The target is the NTF2 domain-containing protein from Giardia intestinalis.

Target sequence: MNTISSIFIATCPVTLEVFLDSGMAEAELTQDVAEAFMHFYYDSLLTDLSRLQSVVDQSCKFVYRTCKPYGKESQYDSKKDPQAIMKALEIIYRDVEKVDILMWTPVLLEDSITLVVSAKYQQKAKQDPLLTSEVLVIGKNKQKQKRGFSLLAITTHIIE

Starting binder: LRGLSRDQRLLRLAMLAGSIAYRQGEPDAFEVALEAFDRIPEEEATVERVVAVAQEVIRRFRRERRRRAGQ

The predicted pose of the binder on its target:
């Protein structure tokens, strides 16, 4: 990934437009952007959840599931409480000290970016980390009255 | 490549602006970038308008960082 190229592209209108039309530059751009968003997301979870407040769309669905025992599942949305997802994230991650990202894959779709992340969560009071798999979907919600680009779905699996 | 929809270009530009600002040390960069792009009415979202918004978001964060570092 070329950070200097990204800065150059963003400060020259003609270069930015040509760069976005390039297939080769598209793959590198997707990787660089997805990596930055991934770090933004986890940094926000650990240090300041309020950064996610307007990034998480009101139509966002958050599914949280553990493999043990019996694959317990929790679902959160904003239908009755616009803060429900933020409250759930605070409760679920309050005891997480660090996130060690193991692997991540972005998938660029027509109107969205899907980011799959495998990580280990280091817990404050326990020695055994939690092995996780998460899917983040960023995109435009066409059901909104306004144009919005936001986090549309969070799926978190605690594997062990 | 050619023939990318306007929505695909808008999403890519919003995420690009956010990523550049984030890498420049602005912890809320994606929130700010996505909100700025959200304010463009769909019927006014030309490539030129979107590029201008992306550049303004990035310039704003660069000015703020330099101002703080210079104090």
């Amino acid at each position: 990934m070329n950070t200097i190229s990204s800065i150059f592209i963003a400060t020259c209108p003609v270069t930015l437009e040509v760069f976005l039309d390039s297939g080769m530059a598209e793959a590198e751009l997707t990787q660089d952007v997805a990596e930055a968003f991934m770090h933004f997301y986890y940094d926000s979870l650990l240090t300041d959840l309020s950064r996610l407040q307007s990034v998480v769309d009101q139509s966002c669905k958050f599914v949280y599931r553990t493999c043990k025992p019996y694959g317990k599942e929790s679902q959160y949305d904003s239908k009755k409480d616009p803060q429900a997802i933020m409250k759930a994230l605070e409760i679920i991650y309050r005891d997480v000290e660090k996130v060690d990202i193991l692997m991540w894959t972005p998938v660029l779709l027509e109107d969205s970016i899907t980011l799959v992340v495998s990580a280990k969560y280091q817990q404050k009071a326990k020695q055994d980390p939690l092995l996780t798999s998460e899917v983040l979907v960023i995109g435009k919600n066409k059901q909104k009255q306004k144009r919005g680009f936001s986090l549309l779905a969070i799926t978190t699996h605690i594997i062990e | 490549l050619r023939g990318l929809s306007r929505d695909q270009r808008l999403l890519r530009l919003a995420m690009l602006a956010g990523s550049i600002a984030y890498r420049q040390g602005e912890p809320d960069a994606f929130e700010v970038a996505l909100e700025a792009f959200d304010r463009i009415p769909e019927e006014e979202a030309t490539v030129e308008r979107v590029v201008a918004v992306a550049q303004e978001v990035i310039r704003r964060f660069r000015r703020e960082r330099r101002r703080r570092a210079g104090q």

Every structure here is computed, and every statement about binding is a prediction drawn from a modeled interface rather than a measurement.

## Mutant 1: D38W+V47H

With D38W+V47H, predicted binding weakens relative to the starting binder, our first baseline. D38, on the binder's second helix, lies against target R147 and hydrogen-bonds to the backbone of G148. V47, on the third helix, touches target E17.

The mutant has no reliable placement on the target, so we cannot read its new contacts. Tryptophan may be too bulky beside that target loop, but histidine arrives at the same time and could equally be responsible. We keep neither.

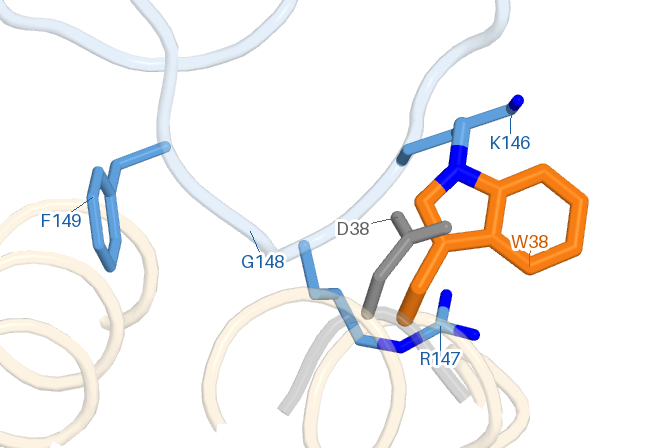
D38W beside target K146, R147, G148 and F149, with the old side chain in gray, the new one in orange and target residues in blue. Throughout, dashed lines are the polar contacts of just the one model drawn; the text counts only contacts that most of the models share.

## Mutant 2: L1I

Basically, L1I leaves predicted binding about where it is. The leucine at the binder's N-terminus only grazes target D21, S22 and G23, and the isoleucine makes no lasting contact. We have exchanged similar hydrophobic side chains at a position that seems to contribute little. The baseline stays.

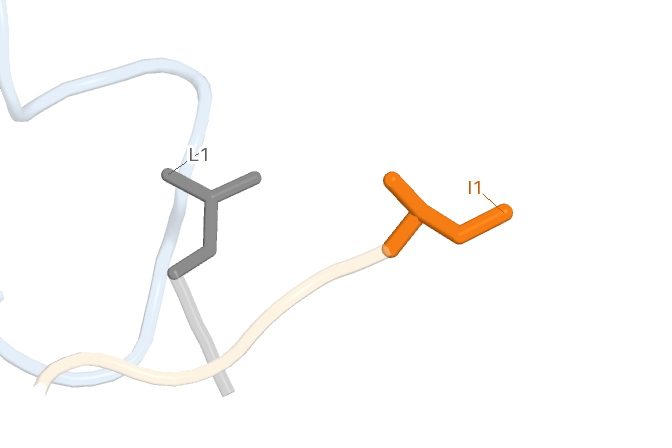
L1I, with the old binder laid onto the new pose and no target residue near enough to draw.

## Mutant 3: Q8E+S19Q

The affinity predicted for Q8E+S19Q trails that of the baseline. Both positions are on the binder's first helix. Q8 rests on target E110 and hydrogen-bonds to its backbone, while the small S19 sits against target V33.

The modeled complex becomes uncertain, and we have two suspects. Glutamate at position 8 loses the amide that can donate a hydrogen bond and brings a negative charge toward another glutamate. Glutamine at 19 needs more room than serine. We cannot separate these effects, and both substitutions are dropped.

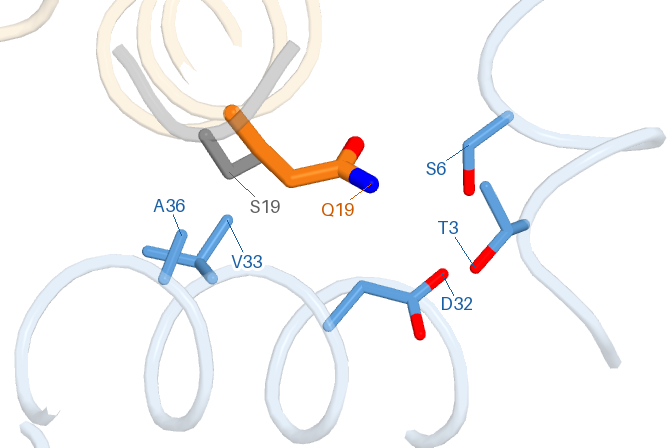
S19Q with target T3, S6, D32, V33 and A36.

## Mutant 4: D7M+E42P

Following D7M+E42P, the binder is expected to hold the target more weakly. In the baseline, D7 on the first helix forms a salt bridge with target K140, although it also lies near the like-charged D111. E42, in a binder loop, leans on target R147.

No dependable pose emerges for the mutant. Methionine would relieve the repulsion from D111 but forfeit the salt bridge, and proline both removes an acid near R147 and restricts the loop's backbone. Either could account for the loss, and we carry neither forward.

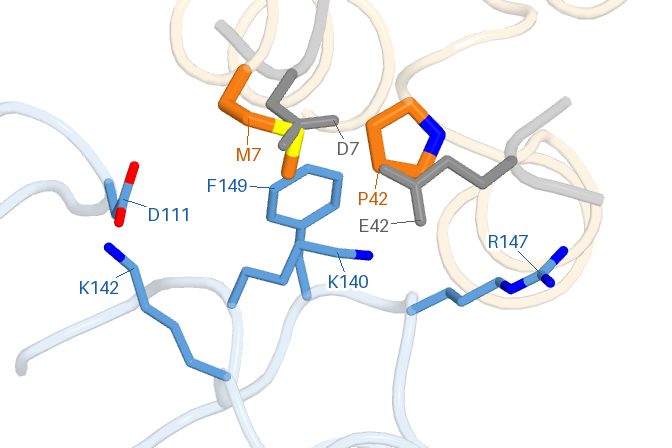
D7M+E42P with target D111, K140, K142, R147 and F149.

## Mutant 5: R23W

Predicted affinity for the R23W mutant goes down. This time we have a single substitution to interpret. R23, on the binder's first helix, forms salt bridges with target D32 and E35 and a hydrogen bond to the D32 backbone.

With tryptophan there, the binder's position becomes doubtful. A large neutral ring cannot pair with these acids as arginine does, so the likely lesson is that this patch favors a long, positive side chain. R23 stays.

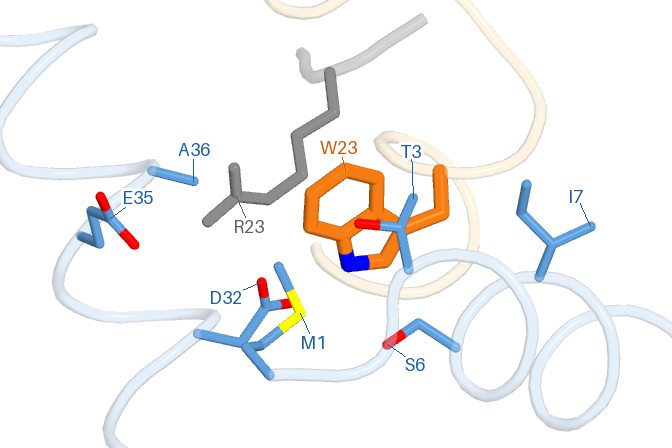
R23W laid onto the earlier design's pose, with target D32, E35 and A36 among the surrounding residues.

## Mutant 6: M15F

With M15F, modeled binding weakens. M15 reaches from the binder's first helix into a hydrophobic pocket lined by target V33, F37, I113 and I138.

Phenylalanine is hydrophobic too, yet the mutant yields no trustworthy arrangement with the target. We can infer that shape matters here: methionine can bend around its neighbors, whereas a rigid ring needs a cavity that matches it. We keep the methionine.

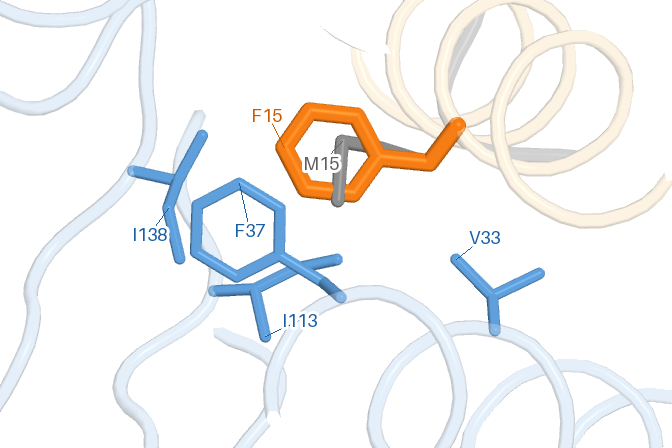
M15F among target V33, F37, I113 and I138.

## Mutant 7: F30L+E42L

Basically, F30L+E42L pushes predicted binding downward. F30, on the binder's second helix, nestles against target A36, F37 and F40, and E42 is the loop residue beside target R147.

Again the docking is too uncertain to show new contacts. Leucine may fill the aromatic patch less well, with nothing added to make up the difference, or the loss of the acid at position 42 may matter. Both mutants that replace E42 so far have a second substitution, so its role is unresolved. The baseline is unchanged.

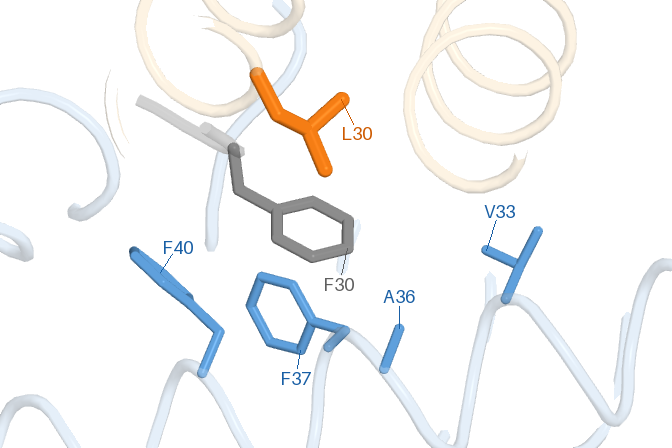
F30L laid onto the earlier design's pose, with target V33, A36, F37 and F40.

## Mutant 8: R23Q+E42K

The computed affinity of R23Q+E42K falls short of the baseline's. Glutamine at binder position 23 can still make hydrogen bonds, but it has no charge to pair with target D32 and E35. Lysine at 42 puts a positive charge where the binder meets target R147.

Both changes look electrostatically unfavorable, and the mutant finds no convincing pose. That agrees with what R23W suggests, although we cannot assign this loss to position 23 alone. Neither is kept.

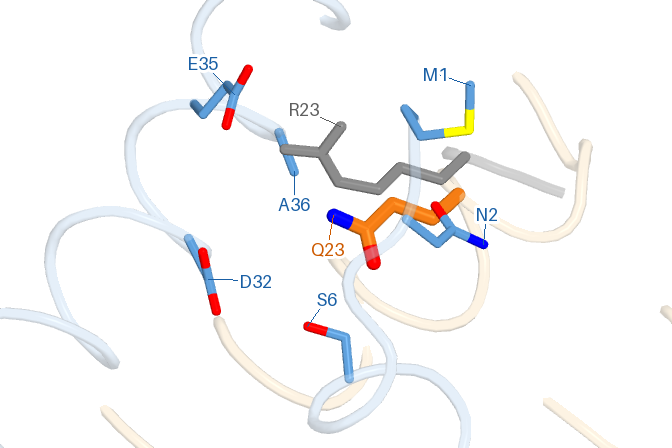
R23Q with target D32, E35 and A36 among the nearby residues.

## Mutant 9: L1A+L16P

Following L1A+L16P, the binder is predicted to bind more weakly. Its L1 has only a glancing contact with the target, while its L16, within the first helix, presses against target L29 and V33.

We get no credible placement for this mutant. Proline is the likelier cause, since it removes the leucine's hydrophobic surface and interrupts the backbone hydrogen bonding of a helix that carries much of the interface. It is not tested alone, however, and we discard the pair.

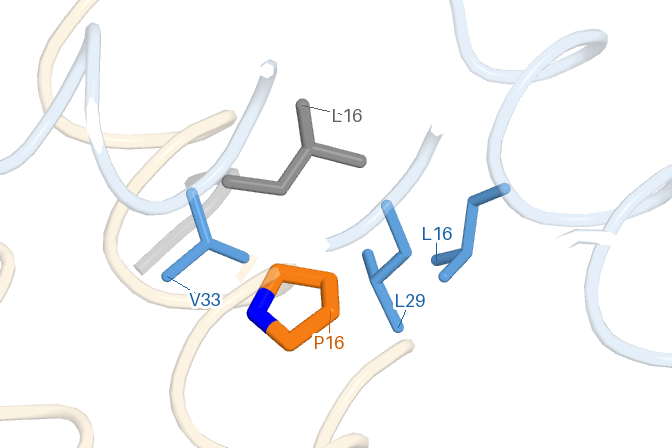
L16P with target L16, L29 and V33.

## Mutant 10: L34D+F37M

Predicted affinity for the L34D+F37M mutant goes up sharply. Both positions are on the binder's second helix. Before, L34 lies against target F149, and binder F37 has no consistent contact. Now D34 meets target K146 and hydrogen-bonds to the G148 backbone, while M37 rests on R147 and makes a backbone hydrogen bond to it.

The pose shifts as well. Binder F30 gains target V55, and binder A33 takes up contact with F149. In exchange, the binder loses its D7 salt bridge to K140, its L11 contact with F149 and its M15 contact with target F37.

A plausible reading is that the second helix now grips the target's K146 to G148 loop, whose exposed backbone and positive side chains suit a small acid. The credit belongs to the pair, which becomes our new baseline.

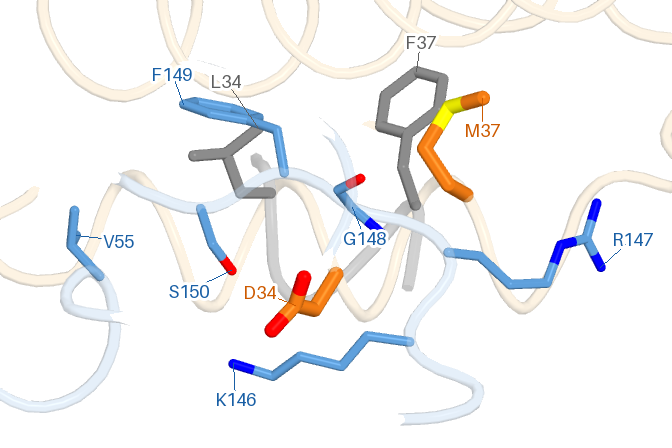
L34D+F37M with target V55, K146, R147, G148, F149 and S150.

## Mutant 11: A14H+F30N

With A14H+F30N, predicted binding weakens against this new baseline. A14, on the binder's first helix, touches target G148, and histidine extends that contact to R147 and F149. F30 sits among target F37, F40, V55 and F149, and asparagine trades all of that for a hydrogen bond to S54.

Elsewhere, binder Y22 gains a hydrogen bond to the backbone of target H39. But binder L16 loses target L29, A33 loses F149, and D34 loses its hydrogen bond to G148. The new polar contacts probably cannot repay an emptied hydrophobic patch, and histidine may also crowd the target loop. We keep neither substitution.

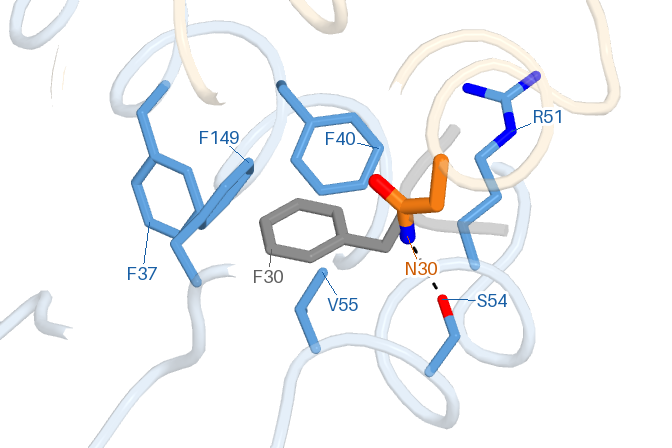
F30N with target F37, F40, R51, S54, V55 and F149.

## Mutant 12: R23P

Basically, R23P pushes predicted binding far downward. In the current baseline, binder R23 only brushes target D32 and A36, and the proline has no stable contact at all.

The pose moves. Binder L11 leaves target G139 and meets D111, R12 exchanges a hydrogen bond with T30 for a salt bridge with E26, M15 gains L29, and A14 loses G148. The arginine's faint contacts hardly explain so large a drop. Proline may distort the first helix, in addition to removing a positive charge near the target's acids. The baseline stands.

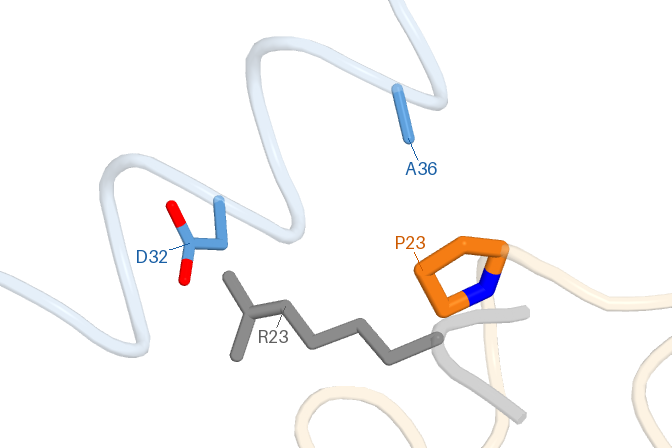
R23P with target D32 and A36.

## Mutant 13: D38G

The affinity predicted for D38G exceeds that of the baseline. On the binder's second helix, D38 lies against target R147, whereas glycine scarcely reaches it. Over on the first helix, binder L11 gains contact with target I113.

The local contacts do not explain the gain. Perhaps removing the side chain lets the binder settle more comfortably against the target loop, which would also fit the earlier loss with a bulky tryptophan here, though that came with V47H. D38G joins L34D+F37M in the baseline.

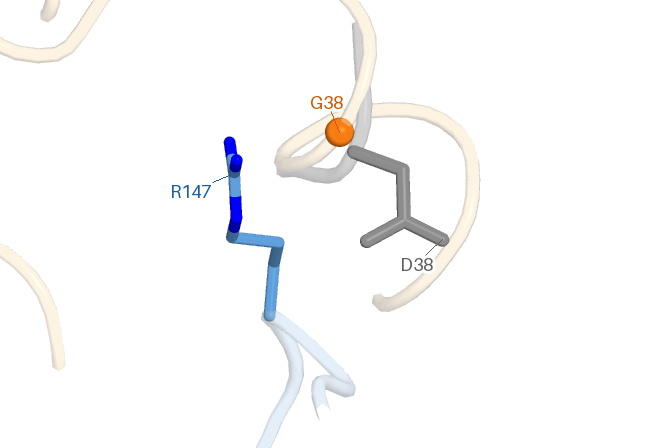
D38G with target R147.

## Mutant 14: R23Q+D34E

Following R23Q+D34E, the binder is expected to bind much more weakly. In the baseline, its R23 makes only light contact with target D32 and A36. Its D34 sits against target K146 and hydrogen-bonds to the backbones of R147 and G148.

The mutant cannot be placed with any assurance. Glutamate keeps the charge but is one carbon longer, which may spoil the geometry of those hydrogen bonds. Yet every mutant that replaces R23 has also fared worse, so we cannot pin this on D34E. Both are set aside.

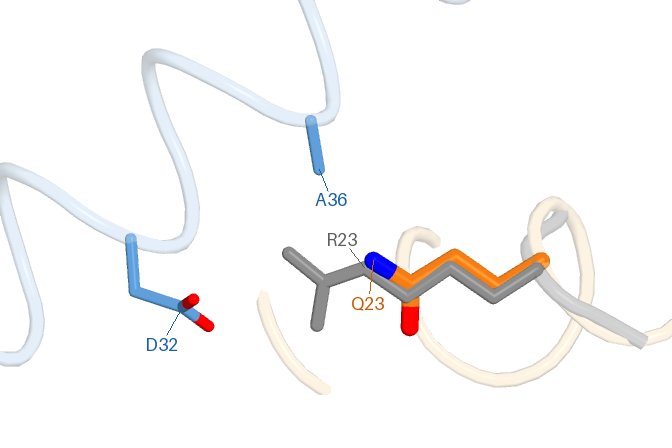
R23Q laid onto the earlier design's pose, with target D32 and A36.

## Mutant 15: G18M+F30A

Predicted affinity for the G18M+F30A mutant rises by a wide margin. G18, on the binder's first helix, hardly reaches target F149, while methionine there contacts target A36, F37, F40 and F149. On the second helix, F30 gives up its packing against target F37, F40, V55 and F149, and the alanine just skims F40, S54 and V55. The pose shifts too.

Notice that much the same aromatic patch is now filled from a different helix. Alanine probably makes room for methionine, which also favors a helix more than glycine does. This would explain why the F30L and F30N mutants fare differently, since neither adds anything at position 18. We have no mutant that isolates either substitution, and both enter the baseline.

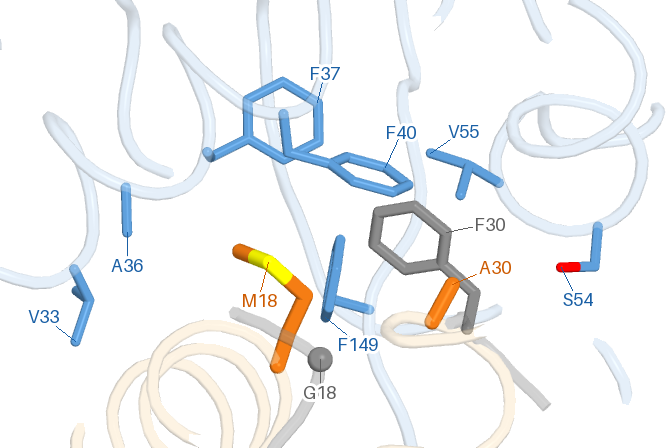
G18M+F30A with target V33, A36, F37, F40, S54, V55 and F149.

## Mutant 16: Q55V

With Q55V, modeled binding holds about steady. Q55, on the binder's third helix, hydrogen-bonds to the backbone of target A10 in the starting design, but has no persistent contact in the current baseline. Valine only grazes target I7. There seems to be little to gain or lose from this exchange, and the baseline keeps its glutamine.

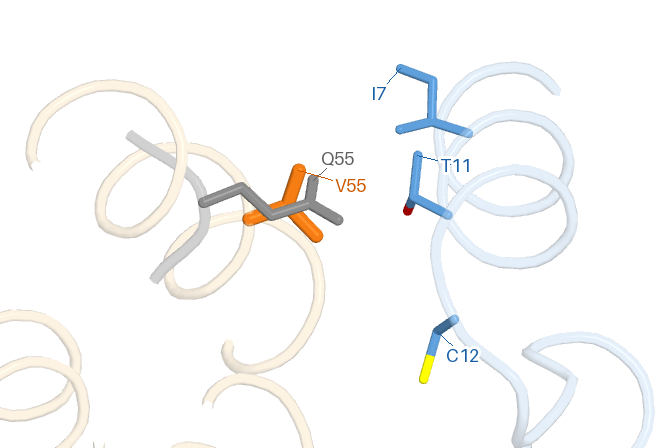
Q55V with target I7, T11 and C12.

## Mutant 17: M37F

Basically, M37F makes no real difference to predicted binding. It restores the binder's original phenylalanine, which retains both the packing against target R147 and the backbone hydrogen bond to it, and also touches G148.

The other changes appear to balance. Binder L11 gains target F149, A30 gains F40, and P27 makes a backbone hydrogen bond to R51. Meanwhile, binder M18 loses target A36, A33 loses F149, and E31 loses its hydrogen bond to S54.

A backbone hydrogen bond does not require a particular side chain, which may be why either residue serves. This hints that L34D drives the earlier gain from L34D+F37M, although the surrounding sequence has since changed. We keep M37.

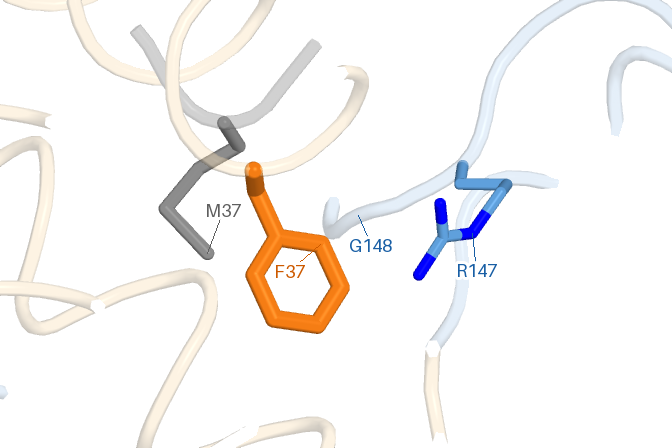
M37F with target R147 and G148.

## What the predictions favor

The best design overall is mutant 15, which carries G18M+F30A+L34D+F37M+D38G. It is predicted to bind far better than the starting binder, with a confidently modeled interface.

Final binder: LRGLSRDQRLLRLAMLAMSIAYRQGEPDAAEVADEAMGRIPEEEATVERVVAVAQEVIRRFRRERRRRAGQ

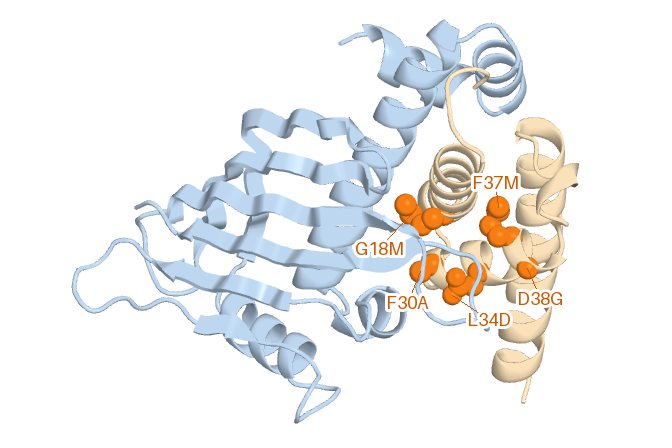
The whole final complex, with the target in pale blue, the binder in pale orange and the side chains that differ from the start as orange spheres.

The predictions favor a hydrophobic core supplied by the binder's first helix. L11 lies against target I113 and its neighbors, M15 against V33, I138 and F149, and L16 against L29 and V33. Binder M18 fills the patch formed by target A36, F37, F40 and F149, with Y22 alongside at H39 and F40. Flexible methionine suits positions 15 and 18, the latter paired with a small residue at 30.

Around that core, the modeled interface has complementary charges: binder D7 with target K140, R12 with E26, and R23 with D32. Binder Q8 hydrogen-bonds to the target's E110 backbone, and E31 to S54. At the target's K146 to G148 loop, the favored binder has a short acid at 34, methionine or phenylalanine at 37, and glycine at 38. Positions 1 and 55 look tolerant of the few changes tried alone.

The predictions argue against replacing the binder's R23, putting an aromatic ring at 15, or introducing proline into the first helix. With less certainty, since these come from paired substitutions, they also discourage lengthening the acid at 34, adding bulk at 38, and shrinking F30 without refilling the target's aromatic patch.